Q: The target is a BclA C-terminal domain-containing protein from Eubacteriales.

Target sequence: MKMNVYDCRTDDNCQAGCPKTPCCPQPCCTPCCPPICIPCQEYAMFHILDNAAASNTDLTLLPILISSGQVIAPVSGTEISLAQGHIFEISYQVTATGSTAGSFQVEPLINLVPEASHSTTAQLSEAGMSASVSAAFLVSTLTAPGTFSLQYTGPNASSVTGAVVIRELA

Starting binder: SKHPKYKYRINFKYKKGHDAKEMQRKNAEYLKQEYIRVYGATAEEDIDEDGNDVIYLYDKDGNLIAKIILKDNEMDILIYQ

A model of the two together, with the target as the first chain:
């Protein structure tokens, strides 16, 4: 997977008061040194809104913001594709309201394999109680592409809300 | 058949009949409101050729940025950006 490379030699923004030369995405006046063209790193945000979740439920990921979708792309209502060859920062925040008491867990999965080190747990001491969990971590697709999903495990939840943010770092 | 090119189609499947419709409508309304809040979008609601409710979301310049299609037990989101 490749990042788009900006060729500043084709950008007319560098013409103001200077010889005509292409510019980087960063504002520059002329003459522009051949700037280092930094590929646009992708980002995305998804919101979680589930009215009910049984144990071992893949959480709904509603697409709110997707920068371009070349590297970070939704593939289904519960799965997000991460292109090979990158490092991503992923963070999530989840609030669950239980129909009964119990411990719940939120667990990210990469290629449907649990990332147990990045799972989170909270206790619901009685029916109707809510609790929130969050984590942030890095994911590498340098050797293979990945599919991200987020799984709820615990007592039946009457509500699960939250957000997932994914940033391409490299 | 006559439709514009979208970049992504995201399909959400709902397993329960009545609960599926409630969840679908809640998800669609939430997306509509978030697109309005995040992008300054305007929403137009209609019914497509197959009888499905549809929400069209346009940016401030009038460009279509998303389309939400409410089918039986499913929701499609087409992203056009």
């Amino acid at each position: 997977m490749k990042m788009n490379v900006y060729d500043c030699r084709t950008d007319d923004n560098c013409q103001a008061g200077c010889p005509k030369t292409p510019c980087c995405p960063q504002p520059c006046c002329t003459p522009c040194c051949p700037p280092i063209c930094i590929p646009c790193q992708e980002y995305a945000m998804f919101h979680i809104l589930d009215n009910a979740a049984a144990s071992n439920t893949d959480l709904t990921l509603l697409p709110i913001l997707i920068s371009s979708g070349q590297v970070i792309a939704p593939v289904s209502g519960t799965e997000i594709s991460l292109a090979q060859g990158h490092i991503f920062e992923i963070s999530y925040q989840v609030t669950a309201t239980g129909s009964t008491a119990g411990s719940f867990q939120v667990e990210p999965l990469i290629n449907l394999v649990p990332e147990a080190s990045h799972s989170t747990t909270a206790q619901l001491s009685e029916a109707g109680m809510s609790a929130s969990v969050s984590a942030a971590f890095l994911v590498s697709t340098l050797t293979a592409p990945g599919t991200f999903s987020l799984q709820y495990t615990g007592p039946n939840a009457s509500s699960v809300t939250g957000a997932v943010v994914i940033r391409e770092l490299a | 058949s006559k439709h514009p090119k979208y970049k992504y189609r995201i399909n959400f499947k709902y397993k329960k009949g009545h609960d599926a419709k409630e969840m679908q409508r809640k998800n669609a309304e939430y997306l509509k409101q978030e697109y309005i809040r995040v992008y300054g979008a305007t929403a137009e609601e209609d019914i497509d050729e197959d009888g499905n409710d549809v929400i069209y979301l346009y940016d401030k310049d009038g460009n279509l940025i998303a389309k939400i299609i409410l089918k039986d037990n499913e929701m499609d989101i087409l992203i056009y950006q």

A: All structures and outcomes here are computed by prediction, not measured in an assay.

Q: The first step changes the binder's helix with p.Lys21Leu and p.Val38Met. Lys21 has no steady contact, and Val38 grazes target Ile64. Does this variant lose affinity?

A: No, it gains predicted affinity and becomes the template. Leu21 stays off the target, while Met38 packs against target Met45, Ile64 and Leu65. A longer side chain reaching this hydrophobic patch is the likely reason, though neither change is tried alone.

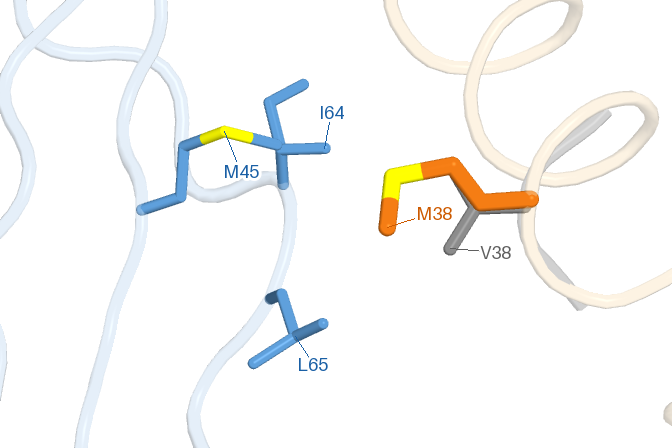
p.Val38Met beside target Met45, Ile64 and Leu65, with the old side chain gray, the new one orange and target residues blue. The close-ups each come from a single predicted structure, whose polar contacts are dashed; a bond that most other predictions lack is treated as absent in the text.

Q: The binder's Gly40 sits in a loop, with no steady target contact. What is the impact of p.Gly40Asp?

A: Predicted binding strength is essentially unaffected, so the template stays. Asp40 makes no steady contact either, which probably explains the tolerance.

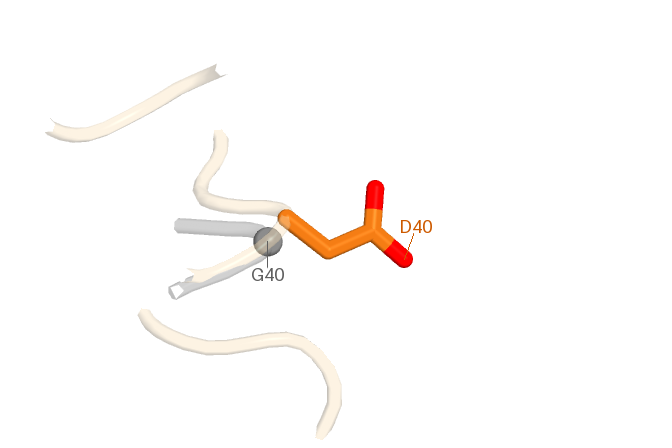
p.Gly40Asp, with no target residue close enough to draw.

Q: Ile77, in the binder's fifth strand, packs against target Pro63. If I introduce p.Ile77Phe, does binding go down?

A: No, it is predicted to go up, and this becomes the template. Phe77 keeps the contact, and binder Ile79 now joins it, while binder Ile10 and Leu31 leave that proline. Phenylalanine's shape may allow better packing around the proline ring.

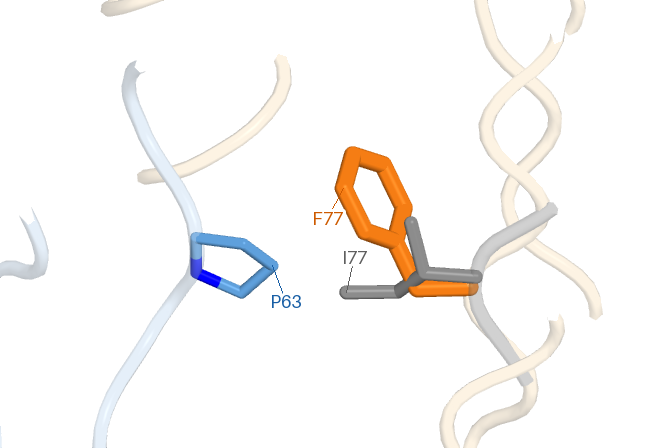
p.Ile77Phe beside target Pro63.

Q: In the binder's helix, Asn27 hydrogen-bonds to the backbone of target Leu49 and touches target Leu62, while Glu34 rests on target Ile64. What happens to binding with p.Asn27Phe and p.Glu34Gln?

A: Predicted binding decreases sharply, and the pair is dropped. The variant has no reliable placement on the target. Phenylalanine cannot make Asn27's hydrogen bond and glutamine removes a charge, so either could be responsible.

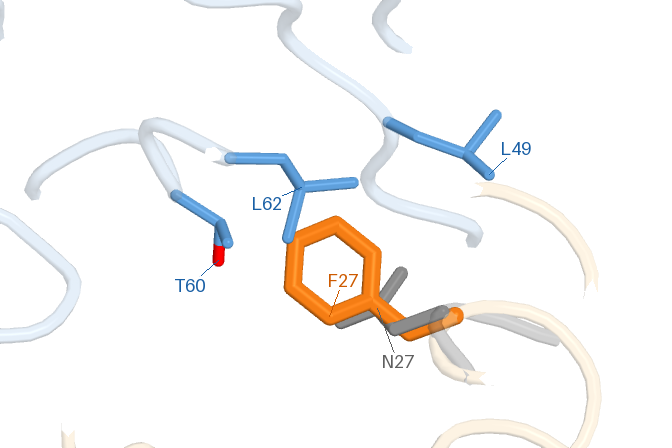
p.Asn27Phe laid onto the template's pose, near target Leu49, Thr60 and Leu62.

Q: Binder Met23 lies against target Asp50 and Asn51, one helical turn from Asn27 and its bond to target Leu49. Do p.Met23Leu and p.Asn27Ile compromise recognition?

A: Yes, predicted recognition is badly compromised, and the template stays. The binder shifts, with Leu23 touching only target Asn51 and Ile27 only target Leu49. Losing the hydrogen bond at 27 may matter, but the changes cannot be separated.

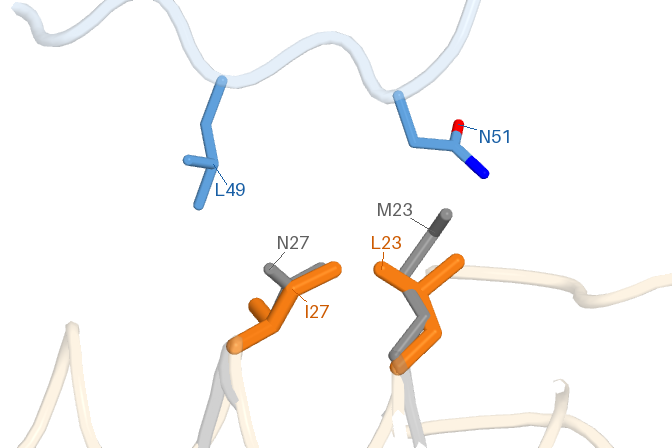
p.Met23Leu and p.Asn27Ile near target Leu49 and Asn51, with the old binder laid onto the new pose.

Q: Binder Phe77 rests on target Pro63. Does p.Phe77Leu enhance affinity over the template?

A: No, predicted affinity is comparable, and Phe77 stays. Leu77 covers the same proline, so an aromatic ring seems unnecessary. Both may fit better than isoleucine because neither branches next to the backbone.

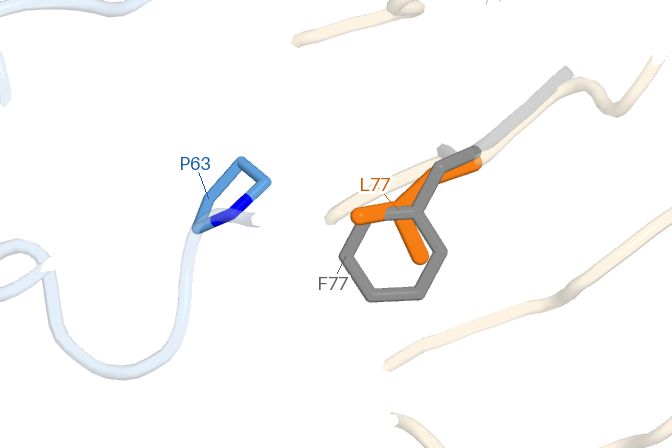
p.Phe77Leu beside target Pro63.

Q: In the binder's helix, Lys26 brushes target Leu49 and Asn51, and Leu31 packs against target Leu62. Do p.Lys26Gly and p.Leu31Ile cost affinity?

A: Yes, much predicted affinity is lost, and neither is kept. Gly26 still grazes target Leu49 and Ile31 still meets target Leu62, but binder Tyr35 loses its hydrogen bond to the backbone of target Pro63. Glycine and isoleucine both favor helices less than the residues they replace, which may contribute.

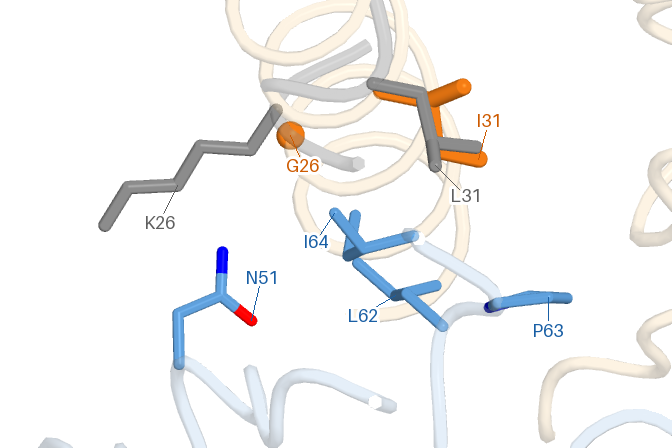
p.Leu31Ile and p.Lys26Gly with target Asn51, Leu62, Pro63 and Ile64.

Q: Staying with binder Leu31, which touches target Leu62, what is the impact of p.Leu31Met alone?

A: Predicted binding strength decreases, so Leu31 stays. Met31 reaches target Pro63 and Ile64 as well as Leu62, so the contacts do not explain the loss. Leucine's compact shape may simply fit better.

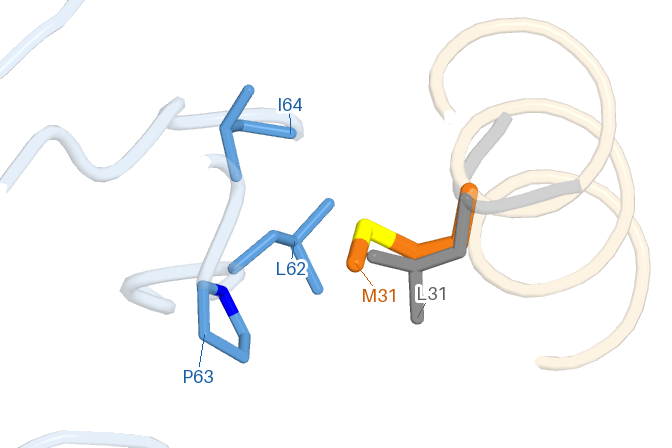
p.Leu31Met beside target Leu62, Pro63 and Ile64.

Q: And if I introduce p.Leu31Tyr at that same contact with target Leu62, does binding go down?

A: Yes, it is predicted to drop steeply, and the template stays. Tyr31 still touches target Leu62, but binder Tyr8 loses contacts with target Ser68 and Gly69, and binder Phe12 leaves target Gly77. The larger ring probably disturbs how the whole binder sits.

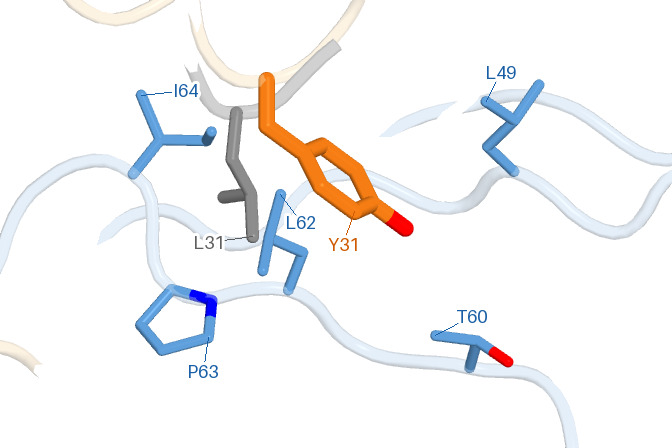
p.Leu31Tyr among target Leu49, Thr60, Leu62, Pro63 and Ile64.

Q: Binder Glu34 lies against target Ile64. What happens to binding with p.Glu34Asp?

A: Predicted binding decreases greatly, so Glu34 stays. Asp34 still touches target Ile64 and adds a hydrogen bond to target His47, but binder Asn27 loses its bond to target Leu49, and binder Leu31 leaves target Leu62. Charge alone appears insufficient: the shorter side chain may pull the helix out of position.

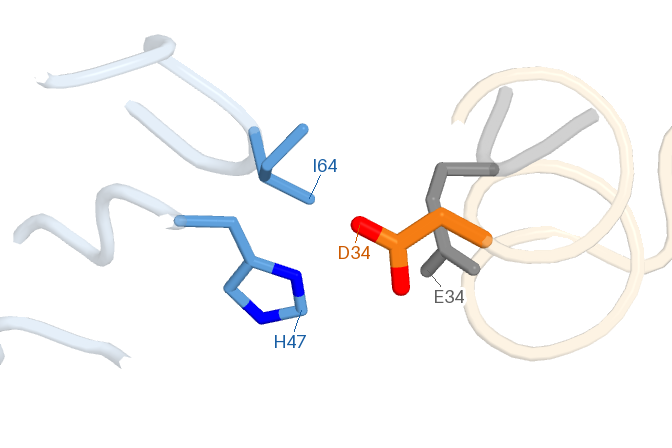
p.Glu34Asp beside target His47 and Ile64.

Q: Binder Glu34 and Phe77 touch target Ile64 and Pro63, respectively. Do p.Glu34Ala and p.Phe77Trp compromise recognition?

A: Yes, predicted recognition is severely compromised, and both are discarded. No dependable bound arrangement emerges. Alanine may be too short and tryptophan too bulky, but their effects are not isolated.

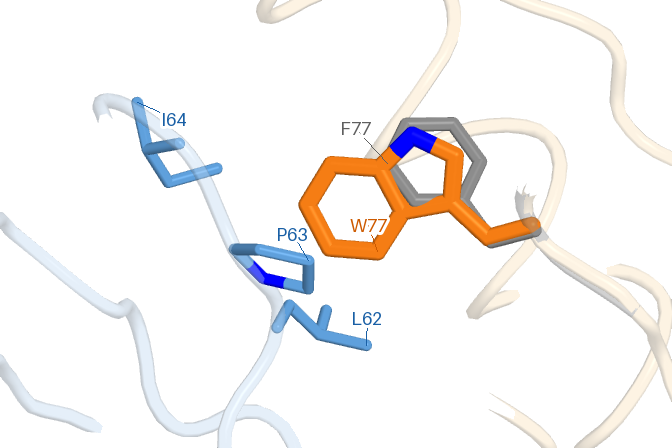
p.Phe77Trp laid onto the template's pose, near target Leu62, Pro63 and Ile64.

Q: Lys7, in the binder's first strand, hydrogen-bonds to the backbone of target Ser68, while the binder's terminal Gln81 has no steady contact. Do p.Lys7Ser and p.Gln81Asn enhance affinity?

A: No, predicted affinity is greatly diminished, and the template stays. The binder adopts a different pose, in which neither new residue holds a contact. The lost bond is an incomplete explanation, since it also disappears with p.Phe77Leu at no apparent cost.

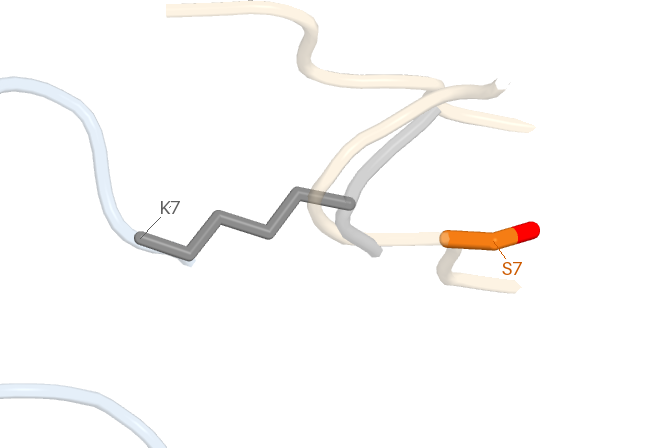
p.Lys7Ser, with the old binder laid onto the new pose and no target residue close enough to draw.

Q: Phe12, in the binder's first strand, covers target Thr60, Leu62, Pro63 and Gly77, and binder Leu31 shares target Leu62. Does a variant with p.Phe12Leu and p.Leu31Phe lose affinity?

A: Yes, the predicted loss is large, and it is set aside. Leu12 touches only target Thr60, Phe31 meets target Ile64 instead of Leu62, and binder Tyr8 loses its backbone-directed hydrogen bonds. Swapping the two side chains apparently fails to rebuild their shared hydrophobic surface.

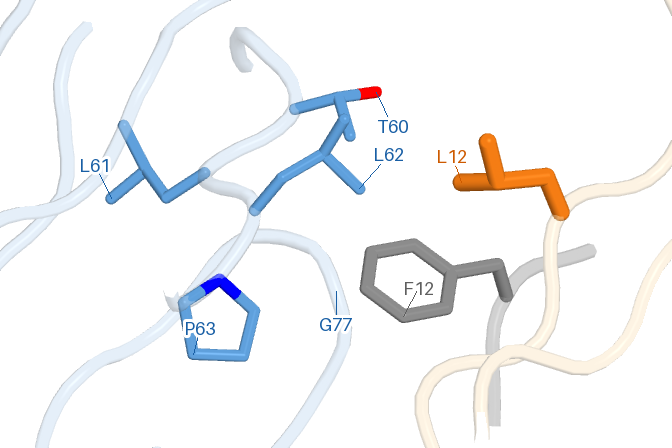
p.Phe12Leu with target Thr60, Leu61, Leu62, Pro63 and Gly77.

Q: Ile10, in the same binder strand, packs against target Pro74 and Ser76, and binder Glu34 against target Ile64. What is the impact of p.Ile10Pro with p.Glu34Trp?

A: Predicted binding strength falls sharply, and the template stays. The placement is too uncertain to assign contacts. Proline could distort the strand, tryptophan could crowd the helix face, or both.

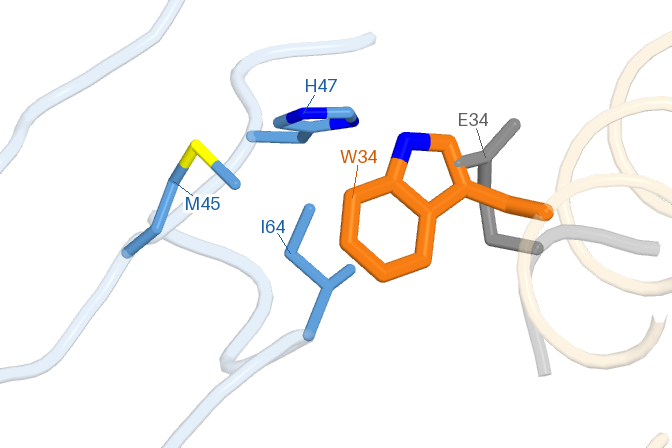
p.Glu34Trp near target Met45, His47 and Ile64.

Q: Glu22, in the binder's helix, only skims target Asn51. If I introduce p.Glu22Asp, does binding go down?

A: No, it holds steady in the prediction, and Glu22 stays. Asp22 hydrogen-bonds to target Asn51, but a bond at the interface's edge probably competes with water and adds little.

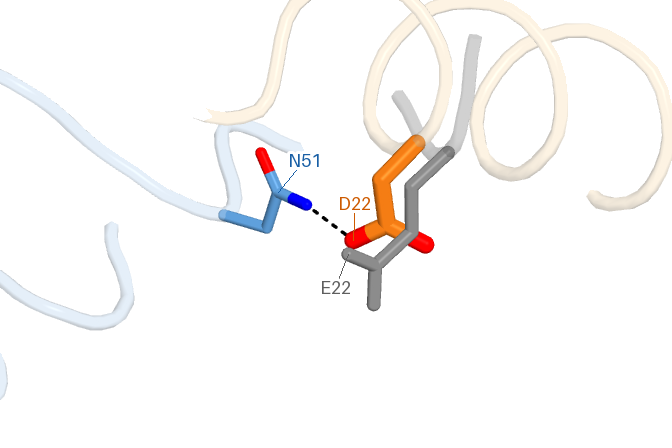
p.Glu22Asp beside target Asn51.

Q: Binder Asn27 bonds to the backbone of target Leu49 and touches target Leu62, while binder Gly40 has no steady contact. What happens to binding with p.Asn27Gln and p.Gly40Asp?

A: Predicted binding increases, and both enter the template. Gln27 keeps both contacts, adds a hydrogen bond to target Asp50 and packs against target Thr60. Asp40 remains off the target and made no difference alone in an earlier template, so the longer amide at 27 probably supplies the gain.

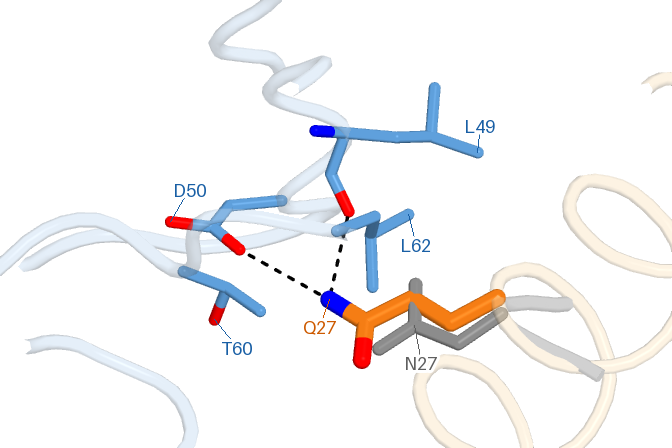
p.Asn27Gln with target Leu49, Asp50, Thr60 and Leu62.

Q: Binder Phe77 and Ile79 both rest on target Pro63. Do p.Phe77Tyr and p.Ile79Val compromise recognition?

A: Yes, predicted recognition suffers heavily, and neither is kept. Tyr77 still packs on that proline and hydrogen-bonds to its backbone, while binder Tyr35 loses its own bond there. Val79 makes no steady contact. Competition between the tyrosines and reduced packing are both plausible causes.

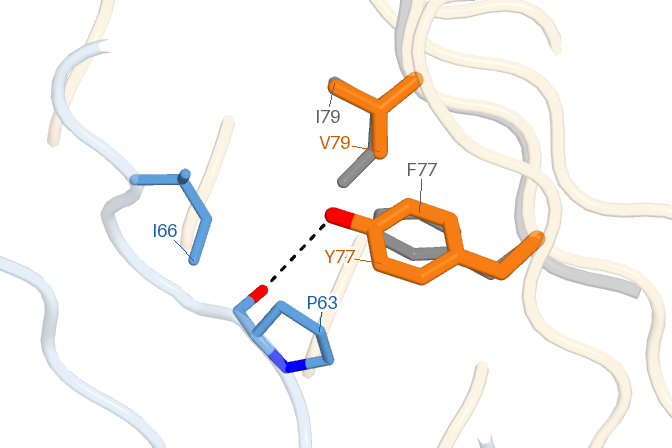
p.Phe77Tyr and p.Ile79Val with target Pro63 and Ile66.

Q: Tyr35, in the binder's helix, hydrogen-bonds to the backbone of target Pro63. Does p.Tyr35Gln enhance affinity over the template?

A: No, predicted affinity is much diminished, so Tyr35 stays. Gln35 merely grazes target Ile64, the binder shifts, and its Tyr8 loses hold of target Ser68 and Gly69. Glutamine probably lacks the reach and rigidity to place the same bond.

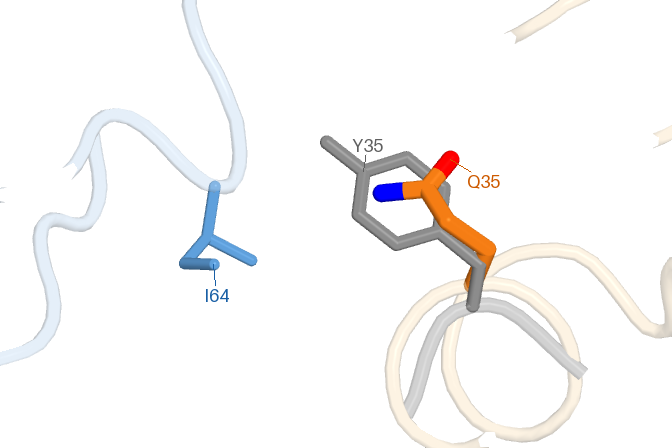
p.Tyr35Gln near target Ile64, with the old binder laid onto the new pose.

Q: Which design is best overall?

A: The one carrying p.Lys21Leu, p.Asn27Gln, p.Val38Met, p.Gly40Asp and p.Ile77Phe. Its predicted binding is far better than the start's, with a confidently modelled interface.

Final binder: SKHPKYKYRINFKYKKGHDALEMQRKQAEYLKQEYIRMYDATAEEDIDEDGNDVIYLYDKDGNLIAKIILKDNEMDFLIYQ

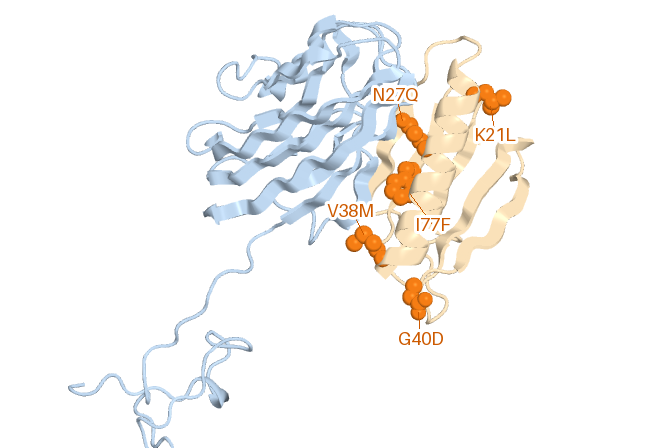
The final complex, with the target pale blue, the binder pale orange and side chains that differ from the start as orange spheres.

Q: What does this target want from a binder?

A: The predictions favor hydrophobic packing along target Leu62 to Leu65, framed by hydrogen bonds to the target's backbone. On the binder, that means Phe12 and Leu31 against target Leu62, phenylalanine or leucine at 77 with Ile79 against target Pro63, and Glu34 and Met38 against target Ile64.

The binder's helix bonds through Gln27 to target Leu49 and Asp50, Tyr30 to target His47, Tyr35 to target Pro63, and Tyr39 to target Ile64. In its first strand, Tyr8 bonds to target Ser68 and Gly69, Ile10 packs against target Pro74 and Ser76, and Asn11 pairs backbone to backbone with target Gly77.

The predictions disfavor replacing binder Leu31 with methionine or tyrosine, shortening Glu34, or exchanging Tyr35 for glutamine. Hydrophobic residues at 27, proline at 10, and tryptophan or tyrosine at 77 are also suspect, though tried only in pairs. Binder positions 22 and 40 tolerate aspartate. A new contact is unlikely to help if it displaces those already holding the binder in place.